Biochemist: What are the two sequences?

The target, a CENP-V/GFA domain-containing protein from Alphaproteobacteria, is MTHSPIHPGVTEFTGHCLCGTIRFHGSYDDTHGLKACHCSQCRRWSGHVWAAILPRTLEISGEPKWYRASDFARRGFCGDCGSSLFWQRDGSPIIDVAAGAIDSPTGLRLQGHIFVADKGDYYDIADGLPQDARE

The starting minibinder, of 69 residues, is MRYEFTYERDGAYARLNYDRREGSPDPPYFVGRDRRGNTYIYIFSDDELDMDEEEARALFERRLEEVLR

Predicted complex (target, then binder):
């Protein structure tokens, strides 16, 4: 009798924008980890660093507005309250979802930092987690 | 092997892309959008990746019913 290796857990989540017009729920697995992005777009868009999960399943209720942030990606936000909710690379079925919009208890722990070469100068990273200069 | 099913009518949209050919950049997936603008995304897990065309079509139809509800 063979026993399959232990697979990463699948965690369900719910969340919403500040005003509740945009709501979502779904699931994610642990294979991608939660990382904070320090790039200038994330900081300008959300008001600080932005961290997102990559869901395996996702249902979004309501109609976010989409901003063309680059020639390869768009950013989704609530048109009523401005919440910075989503990021999507063109051609990908995956929509990244802001960890800050997920209802507690989230089950999430920050696992690292990306685009640290673009980090703002007004804060330090002192948590000892891995830091990647770029993605 | 590759299967693709699409629905687009009366403001609703759905697509299932099942591509297991070597070198495919994306896992198989379903995406949908209902008439109210709600979005539905399902990325297939590894244990869902051995489907023939009939099975993939049946899955598409089940997910499409959720979109059209």
């Amino acid at each position: 009798m063979t026993h399959s290796p232990i697979h990463p857990g699948v965690t369900e989540f719910t969340g919403h924008c500040l005003c509740g017009t945009i709501r979502f729920h779904g699931s994610y697995d642990d294979t991608h980890g939660l990382k904070a992005c320090h790039c200038s777009q994330c900081r300008r868009w959300s008001g600080h660093v932005w961290a997102a999960i990559l869901p395996r399943t996702l249902e979004i209720s309501g109609e976010p507005k989409w901003y063309r942030a680059s020639d390869f990606a768009r950013r989704g936000f609530c048109g009523d309250c401005g919440s910075s909710l989503f990021w999507q690379r063109d051609g990908s079925p995956i929509i990244d979802v802001a960890a800050g919009a997920i209802d507690s208890p989230t089950g999430l722990r920050l696992q690292g930092h990306i685009f640290v070469a673009d980090k703002g100068d007004y804060y330090d990273i002192a948590d000892g987690l891995p830091q990647d200069a770029r993605e | 092997m590759r299967y693709e099913f699409t629905y687009e009518r009366d403001g609703a949209y759905a697509r299932l892309n099942y591509d297991r050919r070597e070198g495919s950049p994306d896992p198989p997936y379903f995406v949908g959008r209902d008439r109210r603008g709600n979005t539905y995304i399902y990325i297939f897990s590894d244990d869902e990746l051995d489907m023939d065309e009939e099975e993939a079509r049946a899955l598409f139809e089940r997910r499409l019913e959720e979109v059209l509800r």

Where do they meet?

Structural biologist: All structures and binding changes here are computed, not measured. The binder's fourth strand pairs with a target strand, its Thr39, Ile41 and Ile43 making backbone hydrogen bonds to target Ile60, Leu58 and Arg56. Binder Asp26, Tyr29 and Ile43 rest against the target's loop residue Pro93, and binder Arg33 forms a salt bridge with target Glu63.

Biochemist: Tighter or looser binding after changing the binder's serine 24 to alanine and tyrosine 40 to arginine?

Structural biologist: Neither, really, in the prediction, so the start remains our baseline, the design to beat. Arg40 lies against target Glu59 as tyrosine does and adds a salt bridge, but binder Ile41 loses its packing with target Leu58, perhaps offsetting that. Position 24 makes no lasting contact either way.

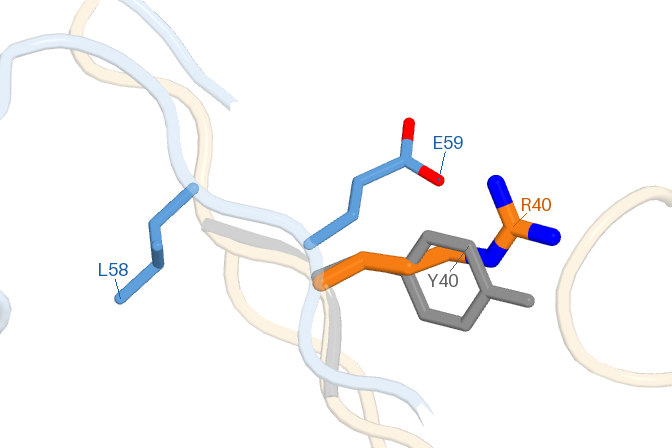
Tyrosine 40 to arginine near target Leu58 and Glu59, with the old side chain gray, the new one orange and target residues blue. Here and below, any dashes link polar atoms that lie close in one sampled model; the text counts only contacts that most of the models share.

Biochemist: Would tyrosine 29 to lysine be a step backward?

Structural biologist: Yes, predicted binding worsens greatly. The binder has no reliable placement, plausibly because a flexible, charged chain cannot replace an aromatic face against target Pro93.

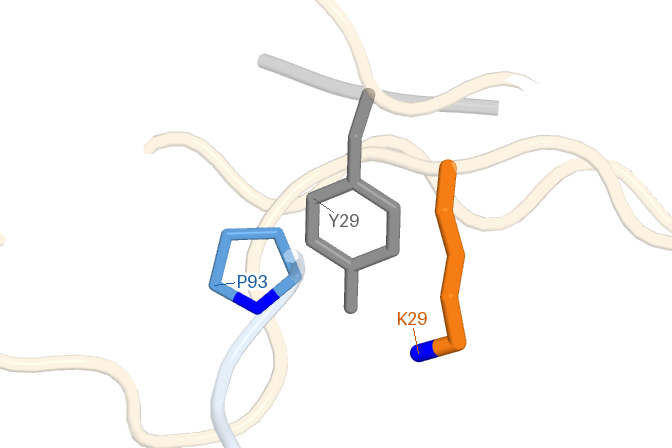
Tyrosine 29 to lysine, beside target Pro93.

Biochemist: Do aspartate 26 to tryptophan, threonine 39 to glutamate, isoleucine 41 to glutamate and tyrosine 42 to serine strengthen or weaken the complex?

Structural biologist: They weaken the modelled complex severely, leaving its arrangement uncertain. Carboxylates probably suit the target's nonpolar Ile60, Leu58 and Ile95 poorly, but no substitution can be singled out.

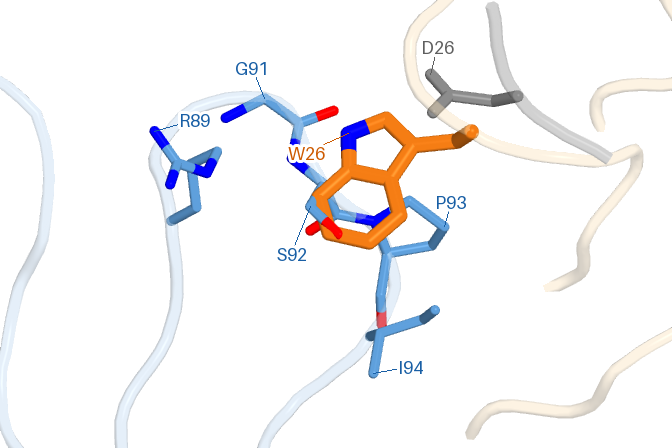
Aspartate 26 to tryptophan, laid onto the earlier pose, with target Arg89 and Gly91 through Ile94.

Biochemist: Tighter or looser after isoleucine 41 to valine?

Structural biologist: Tighter, by prediction, and this becomes the baseline. Valine keeps the backbone bond to target Leu58 but gives up packing with Leu58 and Ile95, while binder Val31 now meets target Pro93. A shorter side chain, still branched and suited to a strand, may let the sheet settle closer.

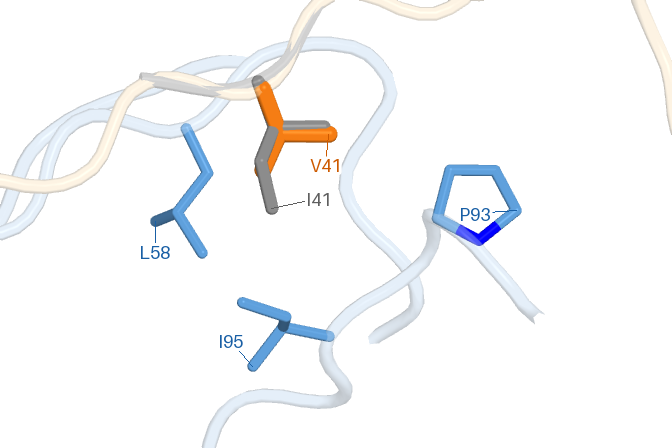
Isoleucine 41 to valine, with target Leu58, Pro93 and Ile95.

Biochemist: Would tyrosine 40 to lysine, valine 41 to serine, tyrosine 42 to serine and phenylalanine 44 to leucine set the binder back?

Structural biologist: Yes, a long way, as computed. Ser41 and Leu44 gain hydrogen bonds to target Pro93 and Arg56, but binder Val31, Thr39 and Ile43 lose their packing with target Pro93, Ile60 and Ile94, respectively. The new bonds apparently cannot repay that loss.

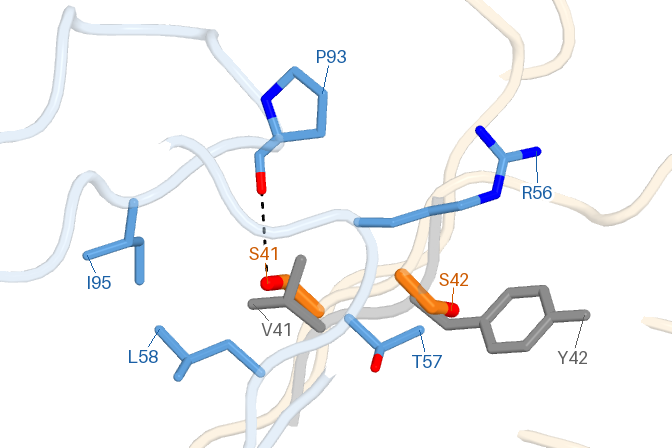
Valine 41 and tyrosine 42 to serines, with target Arg56 through Leu58, Pro93 and Ile95.

Biochemist: Do asparagine 38 to tyrosine and tyrosine 42 to aspartate strengthen or weaken the complex?

Structural biologist: They are predicted to weaken it sharply, and no dependable structure emerges. In the baseline, Asn38 hydrogen-bonds to the backbone of target Gly62 and Tyr42 covers target Thr57; losing either could matter.

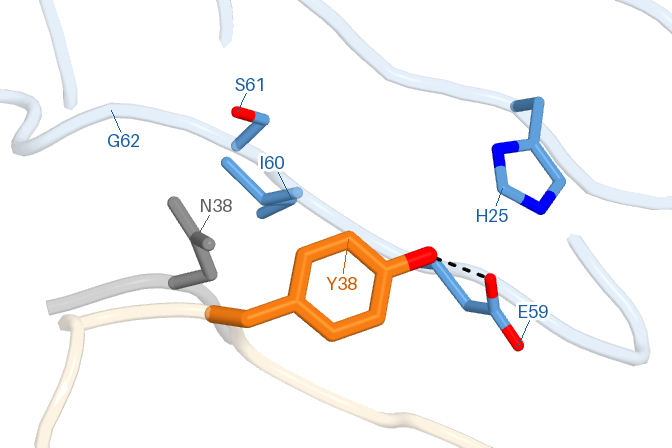
Asparagine 38 to tyrosine, with target His25 and Glu59 through Gly62.

Biochemist: Tighter or looser with threonine 39 to tryptophan and serine 45 to tryptophan?

Structural biologist: Much looser, the prediction says, with the docking unresolved. Thr39 fits against target Ile60, whereas Ser45 only grazes target Arg56, so I suspect crowding at 39, though this round cannot separate them.

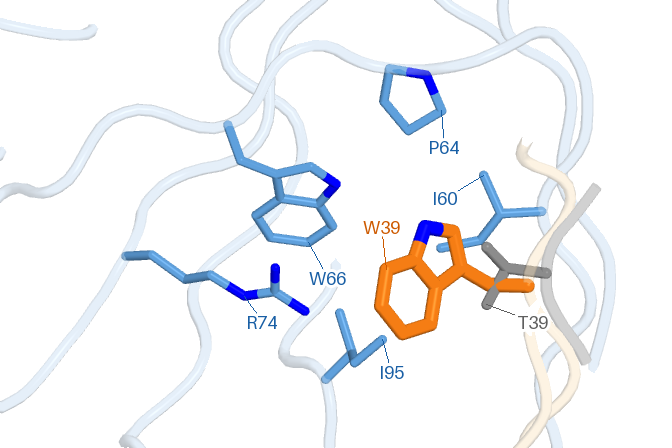
Threonine 39 to tryptophan, with target Ile60, Pro64, Trp66, Arg74 and Ile95.

Biochemist: Would arginine 33 to tyrosine, tyrosine 40 to asparagine, valine 41 to tyrosine and isoleucine 43 to methionine be a step backward?

Structural biologist: Yes, a large one in predicted binding. Without a trustworthy structure, I can only suggest causes: the charge that pairs with target Glu63 is gone, and a bulky ring enters the middle of the paired strand.

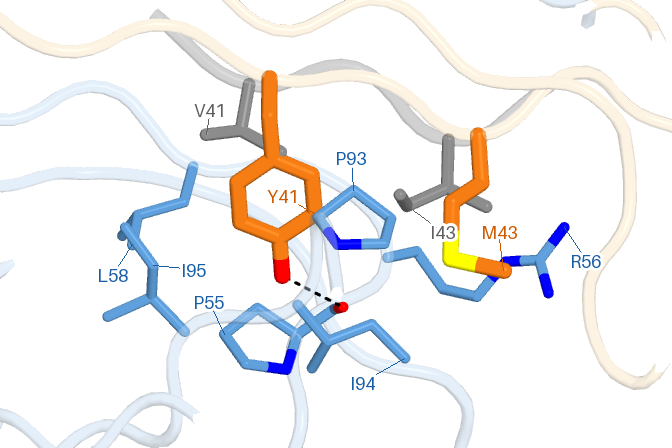
Valine 41 to tyrosine and isoleucine 43 to methionine, with target Arg56, Leu58 and Pro93 through Ile95.

Biochemist: Does glycine 37 to histidine strengthen or weaken the complex?

Structural biologist: It does neither in the model, so glycine stays. Histidine leans on and hydrogen-bonds to target Glu63, which glycine scarcely reaches. The contacts don't explain why that brings no gain.

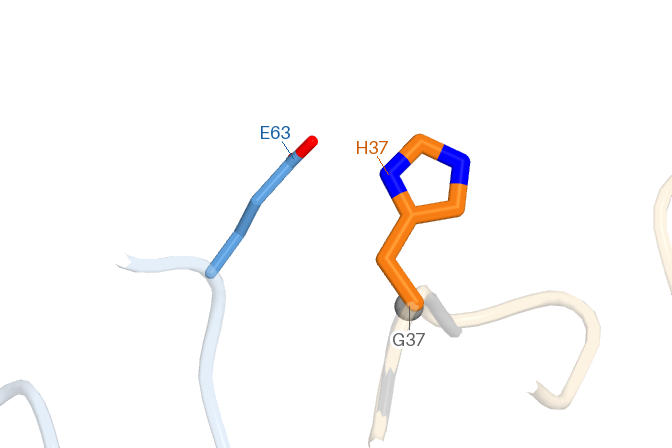
Glycine 37 to histidine, beside target Glu63.

Biochemist: Tighter or looser after valine 41 to tryptophan?

Structural biologist: Far looser, as predicted, with no convincing bound arrangement. This lone substitution suggests a size limit: the indole probably pries the strand away from target Leu58.

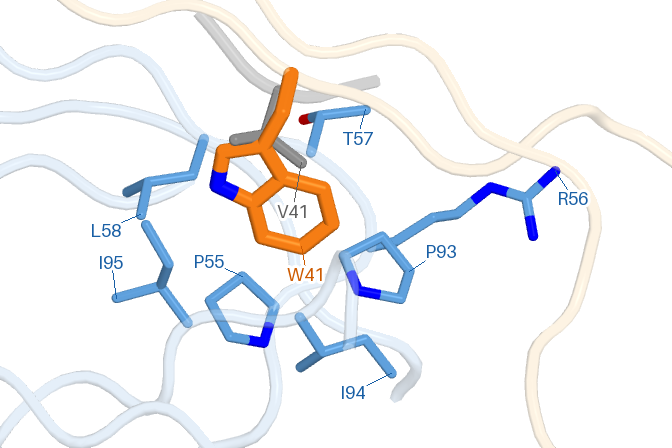
Valine 41 to tryptophan, with target Pro55 through Leu58 and Pro93 through Ile95.

Biochemist: Would valine 41 to glycine with isoleucine 43 to tryptophan lose ground?

Structural biologist: Yes, expected binding falls steeply, and the binder's position is unclear. Glycine may loosen the strand, while tryptophan may overfill Ile43's place between target Arg56, Pro93 and Ile94.

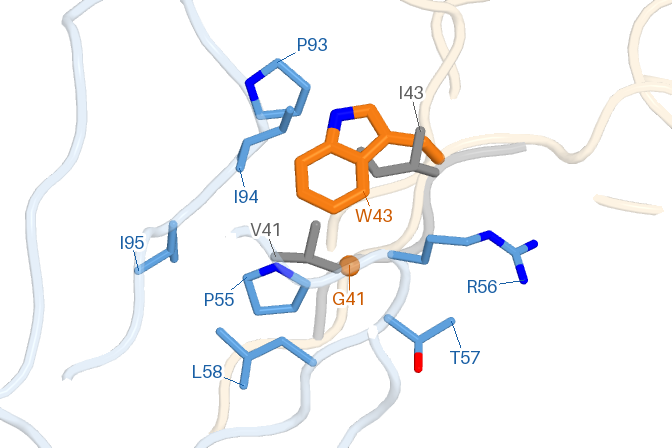
Valine 41 to glycine and isoleucine 43 to tryptophan, laid onto the earlier pose, with target Pro55 through Leu58 and Pro93 through Ile95.

Biochemist: Do aspartate 26 to tyrosine and phenylalanine 44 to leucine strengthen or weaken the complex?

Structural biologist: They strengthen the predicted complex, and both join the baseline. Where Asp26 by now only brushes the target loop, tyrosine spreads across its Gly91, Ser92 and Pro93, a surface suited to a flat ring. Leu44 turns a faint contact with target Arg56 into a backbone hydrogen bond, although binder Ile43 lets go of target Ile94. Either substitution could drive the gain.

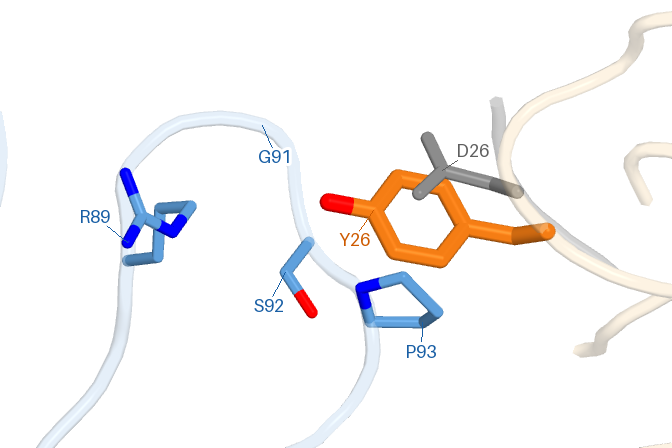
Aspartate 26 to tyrosine, with target Arg89, Gly91, Ser92 and Pro93.

Biochemist: Tighter or looser after asparagine 17 to leucine, serine 24 to alanine, serine 45 to proline and glutamate 66 to arginine?

Structural biologist: Tighter, as computed, so all four carry forward. Pro45 nestles against target His7, whereas serine merely skims target Arg56. On the binder's helix, Glu66 has no stable contact and shares the charge of target Glu59; arginine forms a salt bridge with it. Positions 17 and 24 stay off the interface, but the credit cannot be divided.

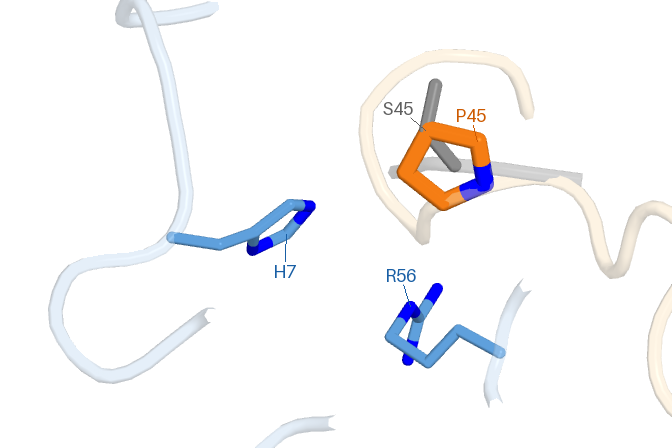
Serine 45 to proline, with target His7 and Arg56.

Biochemist: Would arginine 36 to asparagine and valine 41 to threonine be a step backward?

Structural biologist: Yes, modelled binding worsens. Position 36 hardly engages target Glu63 either way. Binder Thr41 and Ile43 gain packing with target Pro93 and Ile94, but binder Asn38 loses its bond to target Gly62, and binder Thr39 its packing with target Ile60. Threonine resembles valine in shape, so its hydroxyl may be shifting the strand.

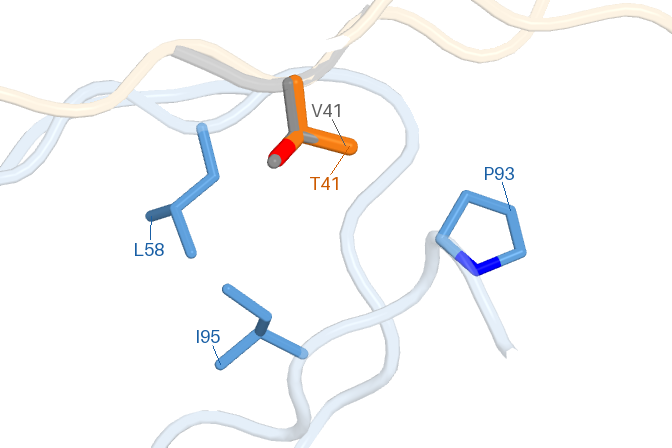
Valine 41 to threonine, with target Leu58, Pro93 and Ile95.

Biochemist: Do isoleucine 43 to asparagine and arginine 66 to asparagine strengthen or weaken the complex?

Structural biologist: They weaken it in the prediction. Asn43 adds a hydrogen bond to the backbone of target Arg56 but leaves target Pro93, and Asn66 loses the salt bridge to target Glu59. Both losses may contribute.

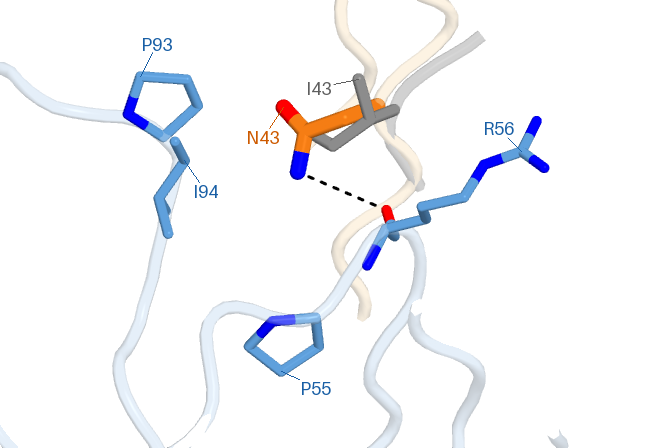
Isoleucine 43 to asparagine, with target Pro55, Arg56, Pro93 and Ile94.

Biochemist: Tighter or looser after glutamate 22 to proline?

Structural biologist: Neither, by prediction, and the baseline stands. Neither residue makes a persistent target contact from this loop.

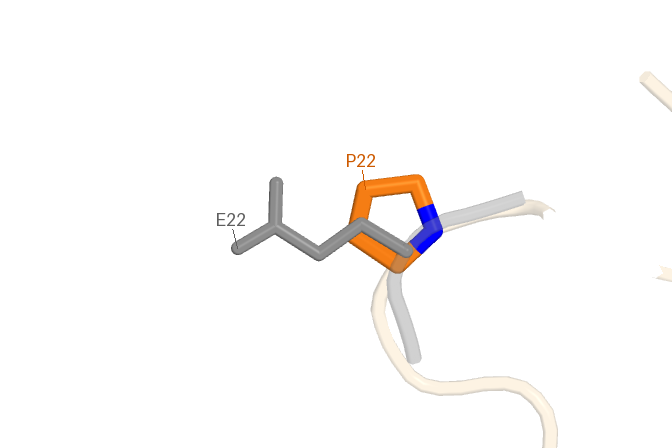
Glutamate 22 to proline, with no target residue close enough to draw.

Biochemist: Would valine 41 to alanine and isoleucine 43 to serine be a step backward?

Structural biologist: Yes, computed binding worsens. Both backbone bonds survive, but position 43 no longer reaches target Pro93, suggesting that strand pairing needs nonpolar packing alongside it.

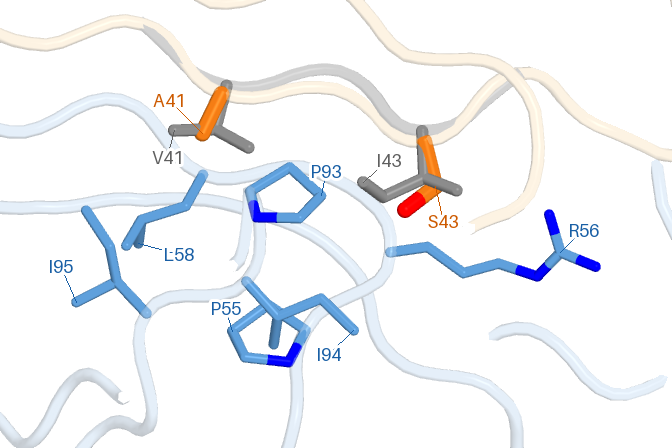
Valine 41 to alanine and isoleucine 43 to serine, with target Arg56, Leu58 and Pro93 through Ile95.

Biochemist: Which design is best overall?

Structural biologist: The one carrying Leu17, Ala24, Tyr26, Val41, Leu44, Pro45 and Arg66. It is predicted to bind far better than the start, with a confidently modelled interface: MRYEFTYERDGAYARLLYDRREGAPYPPYFVGRDRRGNTYVYILPDDELDMDEEEARALFERRLERVLR

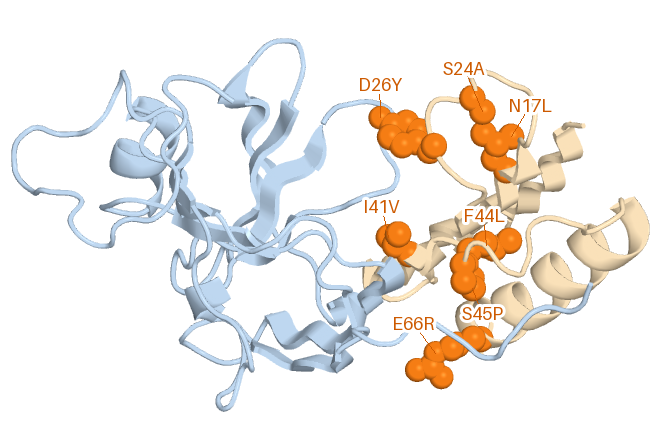
The final complex, with the target pale blue, the binder pale orange and side chains that differ from the start as orange spheres.

Biochemist: So what does this target want?

Structural biologist: The predictions favor a strand paired with target Ile60, Leu58 and Arg56 through binder positions 39, 41 and 43. The clearest preference is compact, nonpolar valine at 41, flanked in the best design by Thr39 and Ile43.

They also favor surrounding target Pro93 with aromatic and aliphatic side chains: binder Tyr26, Tyr29, Val31 and Ile43. Around that core, binder Arg33 and Arg66 pair with target Glu63 and Glu59, binder Tyr40 and Tyr42 cover target Glu59 and Thr57, and binder Asn38, Leu44 and Pro45 hold the strand's ends.

Avoid bulk at 41 and lysine at 29. Rounds with combined substitutions also argue, less firmly, against tiny or polar residues at 41 and 43, tryptophan at 39 or 43, and trading packing for extra hydrogen bonds.